Designing a minibinder against tRNA-dihydrouridine(20/20a) synthase

The target is tRNA-dihydrouridine(20/20a) synthase: MVFQQKQIPQGNRTGGKQPLDRRIAVAPMMGWTDRHDRYFLRLISPHALLYTVMLTSGALLHGDAARFLQFDPAEHPVALQLGGSDPQELAKAAKMGEAAGYDEINLNCGCPSDRVQRGAFGACMMKQPALVADCVAAMHEAVDVPVTVKTRIGVDEYDSYDFLCDFIGQISEKGGCDVFIIHARKAWLKGLNPKQNRTVPPLRWDIVHRLKQDFPHLTIILNGGIDNPDDVREQLQHSDGVMIGREAYQNPYFLATLEEGVFGTPAETLRSRHETIRALLPYIEDELSKGAQLYDITRHILGLFQGLPGAKKWRRILSEKAFLPSAGPEVVLEALSHVAEIGDEKRYA

The starting binder: DDDEDDDEELYFELQGMDLDELKEVLEQVIKKVSEEDNDDISAEALEKIYNYILEEGEKSDDDEKVMERIILLILFIVVWYLDEDEDD

The predicted pose of the binder on its target:
């Protein structure tokens, strides 16, 4: 392609401080993107920017912060996502995150849950742009790492483009934030039963593209609906990066398929699915020796063989045997024996 | 589709429940797996995992850990075994 994908310029800078490459990111996902998931994903993708689950400022300030902030250095580049609405508490939490070694602090303004709503953080914060700007400014003053915002295109009845532009404008100008991750679907804060009685708002990639055109000086990352490489290539022509959610969890090898095309990673340096599992085994052994249960790790790897013969057997063996108190790497190796290595054909040419 | 919003909503809804409510939800979700004749995991296996979580919680006397593990199990079942049939 003339379509050389949009590239982050090779900087003239030396000395080791490079801007984060934001072209491919994995979304923060409660229940999913814990430290075990992130370690596993890093074995697949050297370059994807990884995010923690959301951690509230209250949990960090009043709970066992060391446990919540734990991550493996191999996870870099890795960002800490925070939830909260008090500028001073968020500044303290951000400082703890920077001290723990996180490469970015991200503020959650996108979660639509009623429980998060009652806690005055998440998507309800879109209704208070000045408060969000104050929170971001306080965090930005407290740390040297980037402070970024993940938000939606709207919330409840506040869904006009003018509203979105006002929200982004206040946070960029007053808060000092120049990186926004935009989930291309508005939030409904009345989530009593998400599966039963609401129409899912449509994805509006066009609104995110328009936002980038109108704010070309900002870094705009598109989130929502990305589940194939063609869409990634297309969205990178209209935004500064893409953030992949559920597809990265349910089919994590998708991230490997992006490495060569987006980052130029030589195909021979990437792990196959089988090689990924073999590289994970020492991590599993180490974590089990420290008291982890096998299924705490293996629940994250069920989708690795998605679409390949043997994938059901892989999932079944892991699901049925990983809970045993003495379960260890032998369970993983048994499951692996049912997926043919020759069929592990992410084609590299 | 990439719909992590529904997963987050479910997670926080479950966090608002007490242990008895969570047990009831988990039992209902396991029952749905049994009724749908799922080939990827058996309801029997899910019951064993559930019983293991309860036994671990009794030994540790840590109700919050039990509740979190039940929440994660419910979320796992919904996302992997039930959710994909809901998108029409």

Every structure and outcome here reflects a computed view of the interface, not a laboratory measurement.

Problem: Does F76Y weaken the interaction between the binder and the target?

Solution: No, the predicted interaction is essentially unaffected. In binder helix 4, Phe76 rests against target Leu302. Tyrosine keeps that contact and hydrogen bonds to target Ser319, but such a bond may only repay the cost of taking a hydroxyl out of water. The starting design remains the parent, the best design so far and the basis for the next mutant.

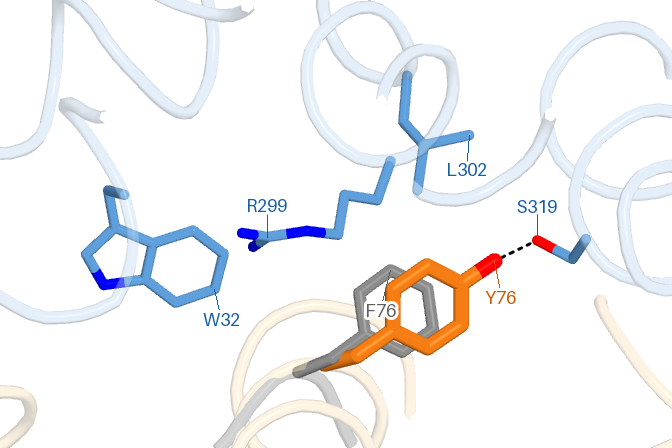
F76Y, with the old side chain in gray, the new one in orange, and target Trp32, Arg299, Leu302 and Ser319 in blue. Here and below, any dashes link polar atoms that lie close in one sampled model; the text follows the consensus of the predictions, so the two can differ.

Problem: Would ordering the D2V mutant give me a better binder than I have now?

Solution: No, an equivalent binder is predicted. In the binder's N-terminal loop, Asp2 lies against target Gly225, whereas valine lies against target Arg246. Salt bridges appear elsewhere, without any net benefit. The parent stays.

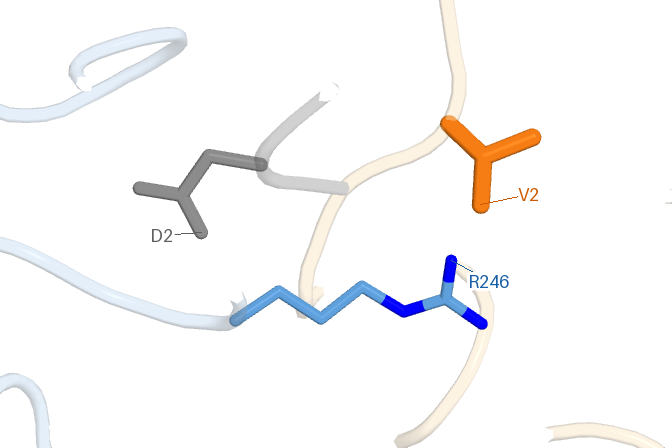
D2V beside target Arg246, with the old binder laid onto the new pose.

Problem: Does L73Y make the binder bind the target better?

Solution: Yes, predicted binding goes up. Leu73, in binder helix 4, has no consistent partner, while tyrosine reaches target Phe323. The longer aromatic side chain probably helps by covering that hydrophobic ring. Nearby, binder Phe76 gains contact with target Ser319, and binder Tyr81 hydrogen bonds to the backbone of target Arg315. This mutant becomes the parent.

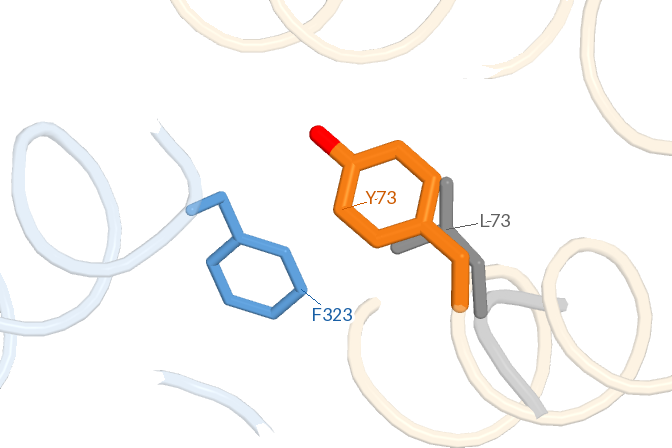
L73Y with target Phe323.

Problem: Does K65L do anything to binding at all?

Solution: Not really, it is neutral in the prediction. Neither lysine nor leucine holds a contact with the target from this helix 4 position, so the added hydrophobic surface presumably has nothing to cover. The parent keeps Lys65.

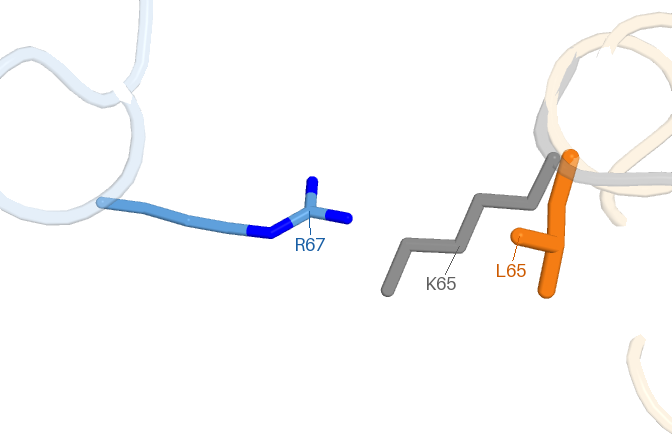
K65L with target Arg67.

Problem: Should I worry that E9R might wreck binding?

Solution: No, it seems to leave modelled binding alone. Glu9, in binder helix 1, only grazes target Pro112 and Lys190. Arginine settles against Pro112 and hydrogen bonds to the backbone of target Trp188. However, binder Asp2 and Tyr81 lose their hydrogen bonds to the target backbone, which may cancel the gain. The mutation is not kept.

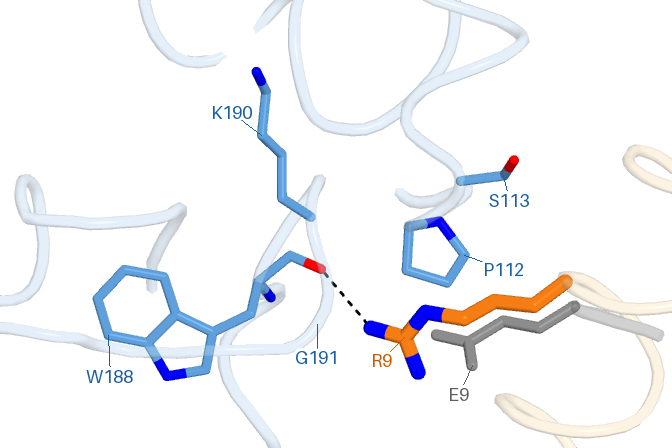
E9R with target Pro112, Trp188 and Lys190.

Problem: Does D87N weaken the interaction?

Solution: No, the computed interaction is much the same. Asp87, in the binder's C-terminal tail, brushes target Ala311, Lys312 and Arg315. The neutral amide of asparagine hydrogen bonds to target Gln250 instead, while binder Tyr81 loses its bond to the Arg315 backbone. This looks like an even trade, and the parent stands.

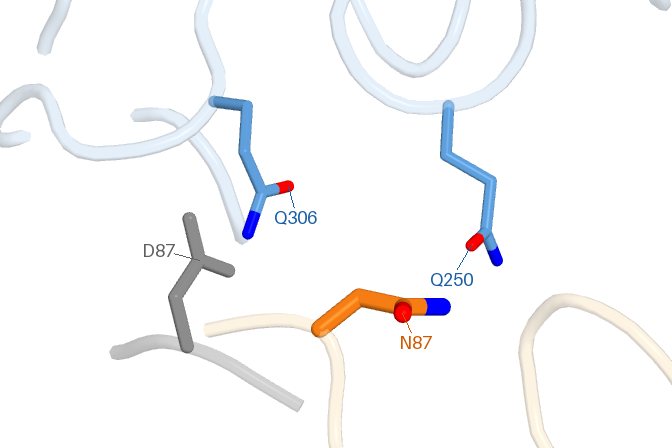
D87N with target Gln250 and Gln306, the old binder superimposed on the new pose.

Problem: Would ordering V79F give me a better binder?

Solution: Yes, a better binder is expected. Val79, in binder helix 4, touches target Trp32 and Gln250. Phenylalanine keeps these partners and extends to target Arg246 and Tyr249. Its ring probably fills a partly aromatic hollow that valine is too short to occupy, outweighing the loss of polar contacts from binder Asp2 and Asp3. V79F joins L73Y in the parent.

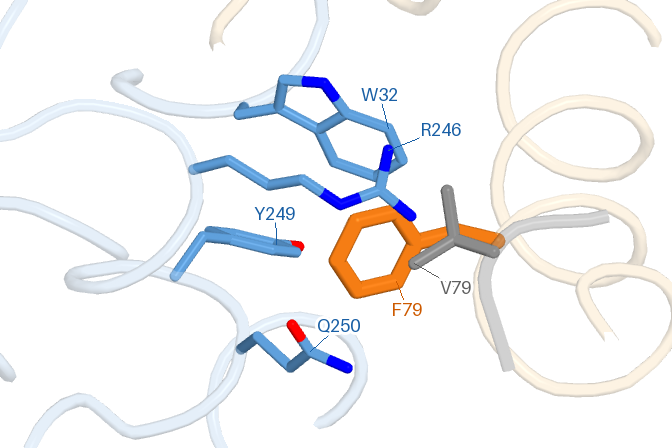
V79F among target Trp32, Arg246, Tyr249 and Gln250.

Problem: Do D5W, D7G, F79Q and E86W together make the binder bind better?

Solution: No, it is predicted to bind worse, and its pose shifts. Binder Asp5 and Asp7, in helix 1, and Glu86, in the tail, all give up salt bridges, the first with target Arg152 and the others with target Arg246. Trp5 instead leans on target Met29 and Arg246, Gly7 hardly reaches target Trp32, and Trp86 meets target Gln250. In helix 4, Gln79 loses phenylalanine's contacts with Arg246 and Gln250. Stripping acids from an arginine-rich site is a plausible cause, but no single mutation can be blamed. The parent is unchanged.

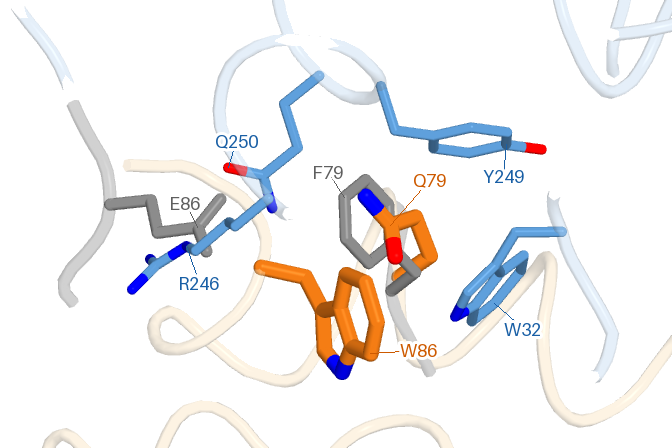
F79Q and E86W with target Trp32, Arg246, Tyr249 and Gln250.

Problem: Does combining D3N, D39M, I49V and F79Y do anything to binding?

Solution: Yes, it weakens predicted binding. In the binder's loops, Asn3 lacks aspartate's hydrogen bond to target His183, and Met39 loses a faint contact with target Arg316. In helix 3, the shorter Val49 stays on target Phe323 but exchanges Glu320 for Leu324. Binder Tyr79 no longer touches target Gln250. Small losses may be adding up, though their shares cannot be separated. None of these mutations is kept.

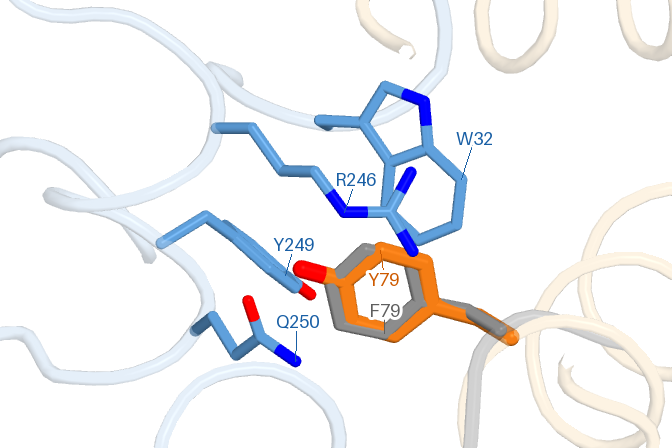
F79Y with target Trp32, Arg246, Tyr249 and Gln250.

Problem: With L73Y and V79F in place, should I worry that F76Y might harm binding?

Solution: Yes, binding is predicted to worsen. Binder Phe76 now sits among target Arg299, Leu302, Ser319 and Phe323. Tyrosine again hydrogen bonds to Ser319, but it loses Phe323, a contact that Phe76 does not make in the starting design. A more enclosed ring may have less room for a hydroxyl, which would explain why the same mutation is neutral in one parent and harmful in another. Phe76 stays.

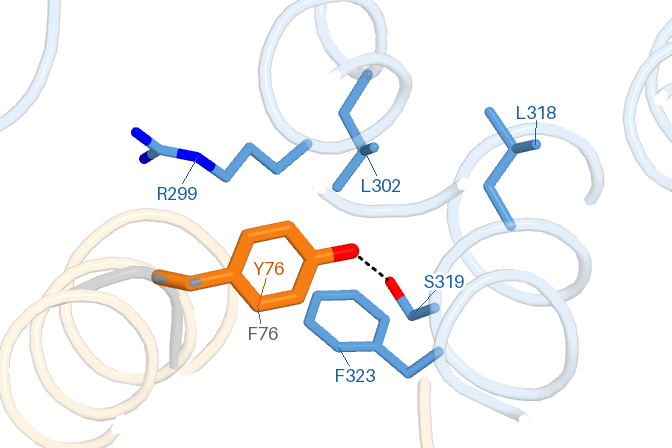
F76Y among target Arg299, Leu302, Ser319 and Phe323.

Problem: Do D2M, E8Q, Y52I and L75Q together weaken the interaction?

Solution: No, the predicted interaction tightens. In binder helix 4, Gln75 preserves leucine's contact with target Trp32 and adds a hydrogen bond to the backbone of target Met30. In helix 1, Gln8 retains glutamate's packing and hydrogen bond with Met30 and also reaches target Met29. Binder Met2 still only skims target Arg246, and Ile52, in helix 3, rests on target Pro325 as tyrosine does. Neutral amides may suit the Met30 loop, where available backbone lies between greasy side chains, but no mutation here is tested alone. All four pass into the parent.

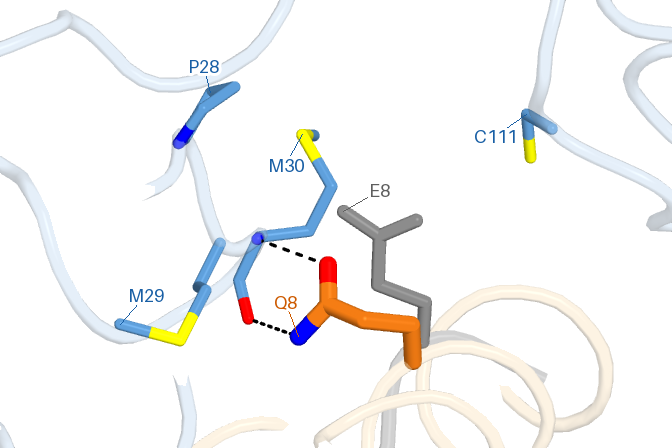
E8Q with target Pro28, Met29, Met30 and Cys111.

Problem: Does F79Y on its own improve binding?

Solution: No, the mutant is modelled to bind worse. Binder Tyr79 holds on to target Trp32, Arg246 and Gln250 but loses Tyr249. Among the shifts elsewhere, binder Phe76 parts from target Phe323 and binder Asp5 from target Arg185. Since the only chemical difference is a hydroxyl, the hollow seems to fit a plain ring better. The parent keeps Phe79.

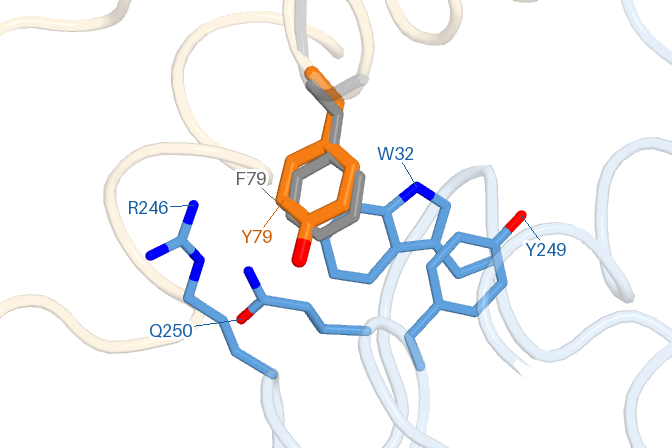
F79Y beside target Trp32, Arg246, Tyr249 and Gln250.

Problem: Do M2R, D3T, F79V and E86D together affect binding at all?

Solution: Yes, they are predicted to weaken it. Binder Arg2 brings a positive charge close to target Arg246. Thr3 touches target Val200 and makes a backbone hydrogen bond with Arg246, but forfeits aspartate's salt bridge to target Arg185 and hydrogen bond to His183. Val79 falls short of target Arg246 and Tyr249, while tail position 86 has no stable partner with either acid. Undoing V79F probably costs something, and the charge changes may add to it. The parent is retained.

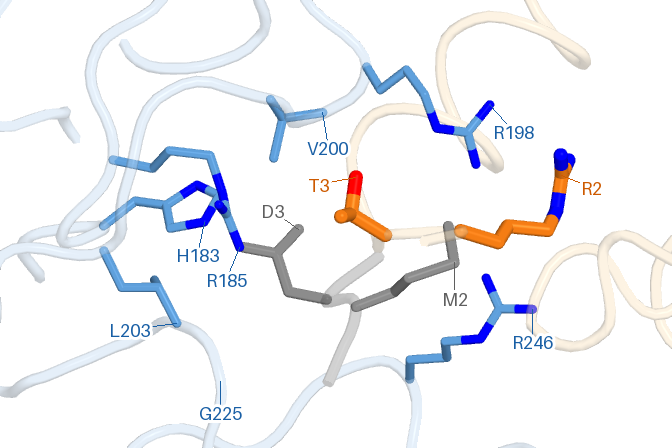
D3T and M2R with target His183, Arg185, Val200 and Arg246.

Problem: Should I worry about binding if I combine D3Q, S42L, F79M and W80F?

Solution: Yes, binding is predicted to be far worse. Binder Gln3 loses aspartate's hold on target His183, Arg185 and Gly224. In the loop before helix 3, Leu42 lies against target Arg316, and the backbone hydrogen bond between binder Ser42 and target Glu320 disappears. In helix 4, Met79 and Phe80 keep the same neighbors, and Met79 even adds a backbone hydrogen bond with target Gln250. A flexible chain and a smaller ring may fill that space less well, but the contacts do not fully explain so large a drop. The mutant is set aside.

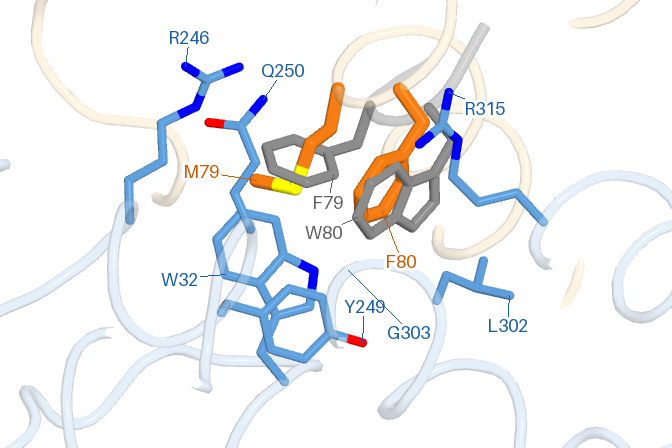
W80F and F79M with target Trp32, Tyr249, Gln250, Leu302 and Arg315.

Problem: Do D7E, Q8T, A45R and E86L together weaken the interaction?

Solution: Yes, the predicted interaction weakens greatly. Yet in binder helix 1, Glu7 still pairs with target Arg246, and Thr8 keeps the bond to the target Met30 backbone, losing only Met29. Arg45, in helix 3, touches target Glu320 just as alanine does, and Leu86, in the tail, grazes target Gln250. Elsewhere, binder Asp5 gains contact with target His183 but loses its salt bridge to Arg185, binder Asp40 loses its salt bridge to target Lys312, and binder Ser42 its bond to Glu320. These indirect losses may matter, though the size of the effect remains unexplained. The parent stands.

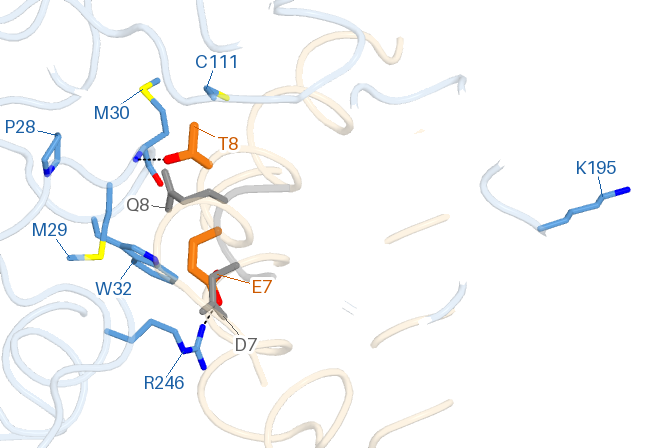
Q8T and D7E with target Met29, Met30, Trp32 and Arg246.

The best design carries D2M, E8Q, Y52I, L73Y, L75Q and V79F. It is predicted to be a far better binder than the starting design, and its interface is modelled with confidence.

Its sequence: DMDEDDDQELYFELQGMDLDELKEVLEQVIKKVSEEDNDDISAEALEKIYNIILEEGEKSDDDEKVMERIILYIQFIVFWYLDEDEDD

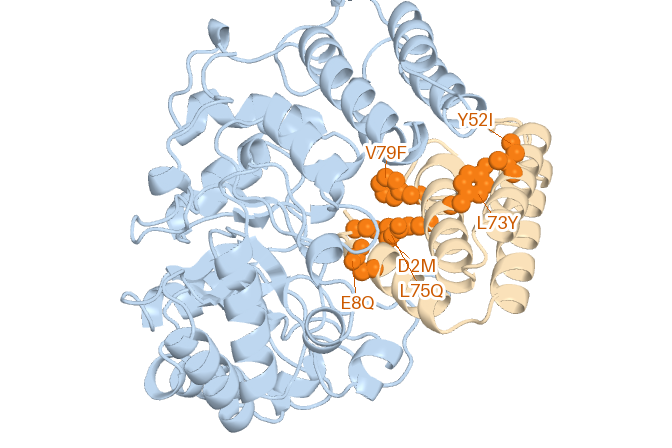
The final complex, with the target in pale blue, the binder in pale orange, and side chains that differ from the start as orange spheres.

The predictions favor an aromatic face on binder helix 4. The clearest evidence is for Tyr73, against target Phe323, and Phe79, among target Trp32, Arg246, Tyr249 and Gln250, since each helps as a single mutation. Binder Phe76 and Trp80 complete this face around target Leu302. Binder Tyr11 and Phe12 cover target Met30, though neither is tested.

Around that core, the favored design offers acids to the target's arginines: binder Asp3 and Asp5 to Arg185, Asp5 also to Arg152, and Asp7 and Asp83 to Arg246. It meets the backbone of target Met30 with neutral glutamines at binder positions 8 and 75. These preferences are less certain, because they rest on modelled contacts and combined mutations.

The predictions argue against tyrosine at binder position 79, or at 76 once that ring is enclosed, and against shrinking Phe79. More tentatively, they discourage shrinking Trp80, removing the acids at 3, 5 and 7, or placing a positive charge beside target Arg246. The single mutations at binder positions 2, 9, 65 and 87 make little difference, and a new hydrogen bond alone is no promise of better predicted binding.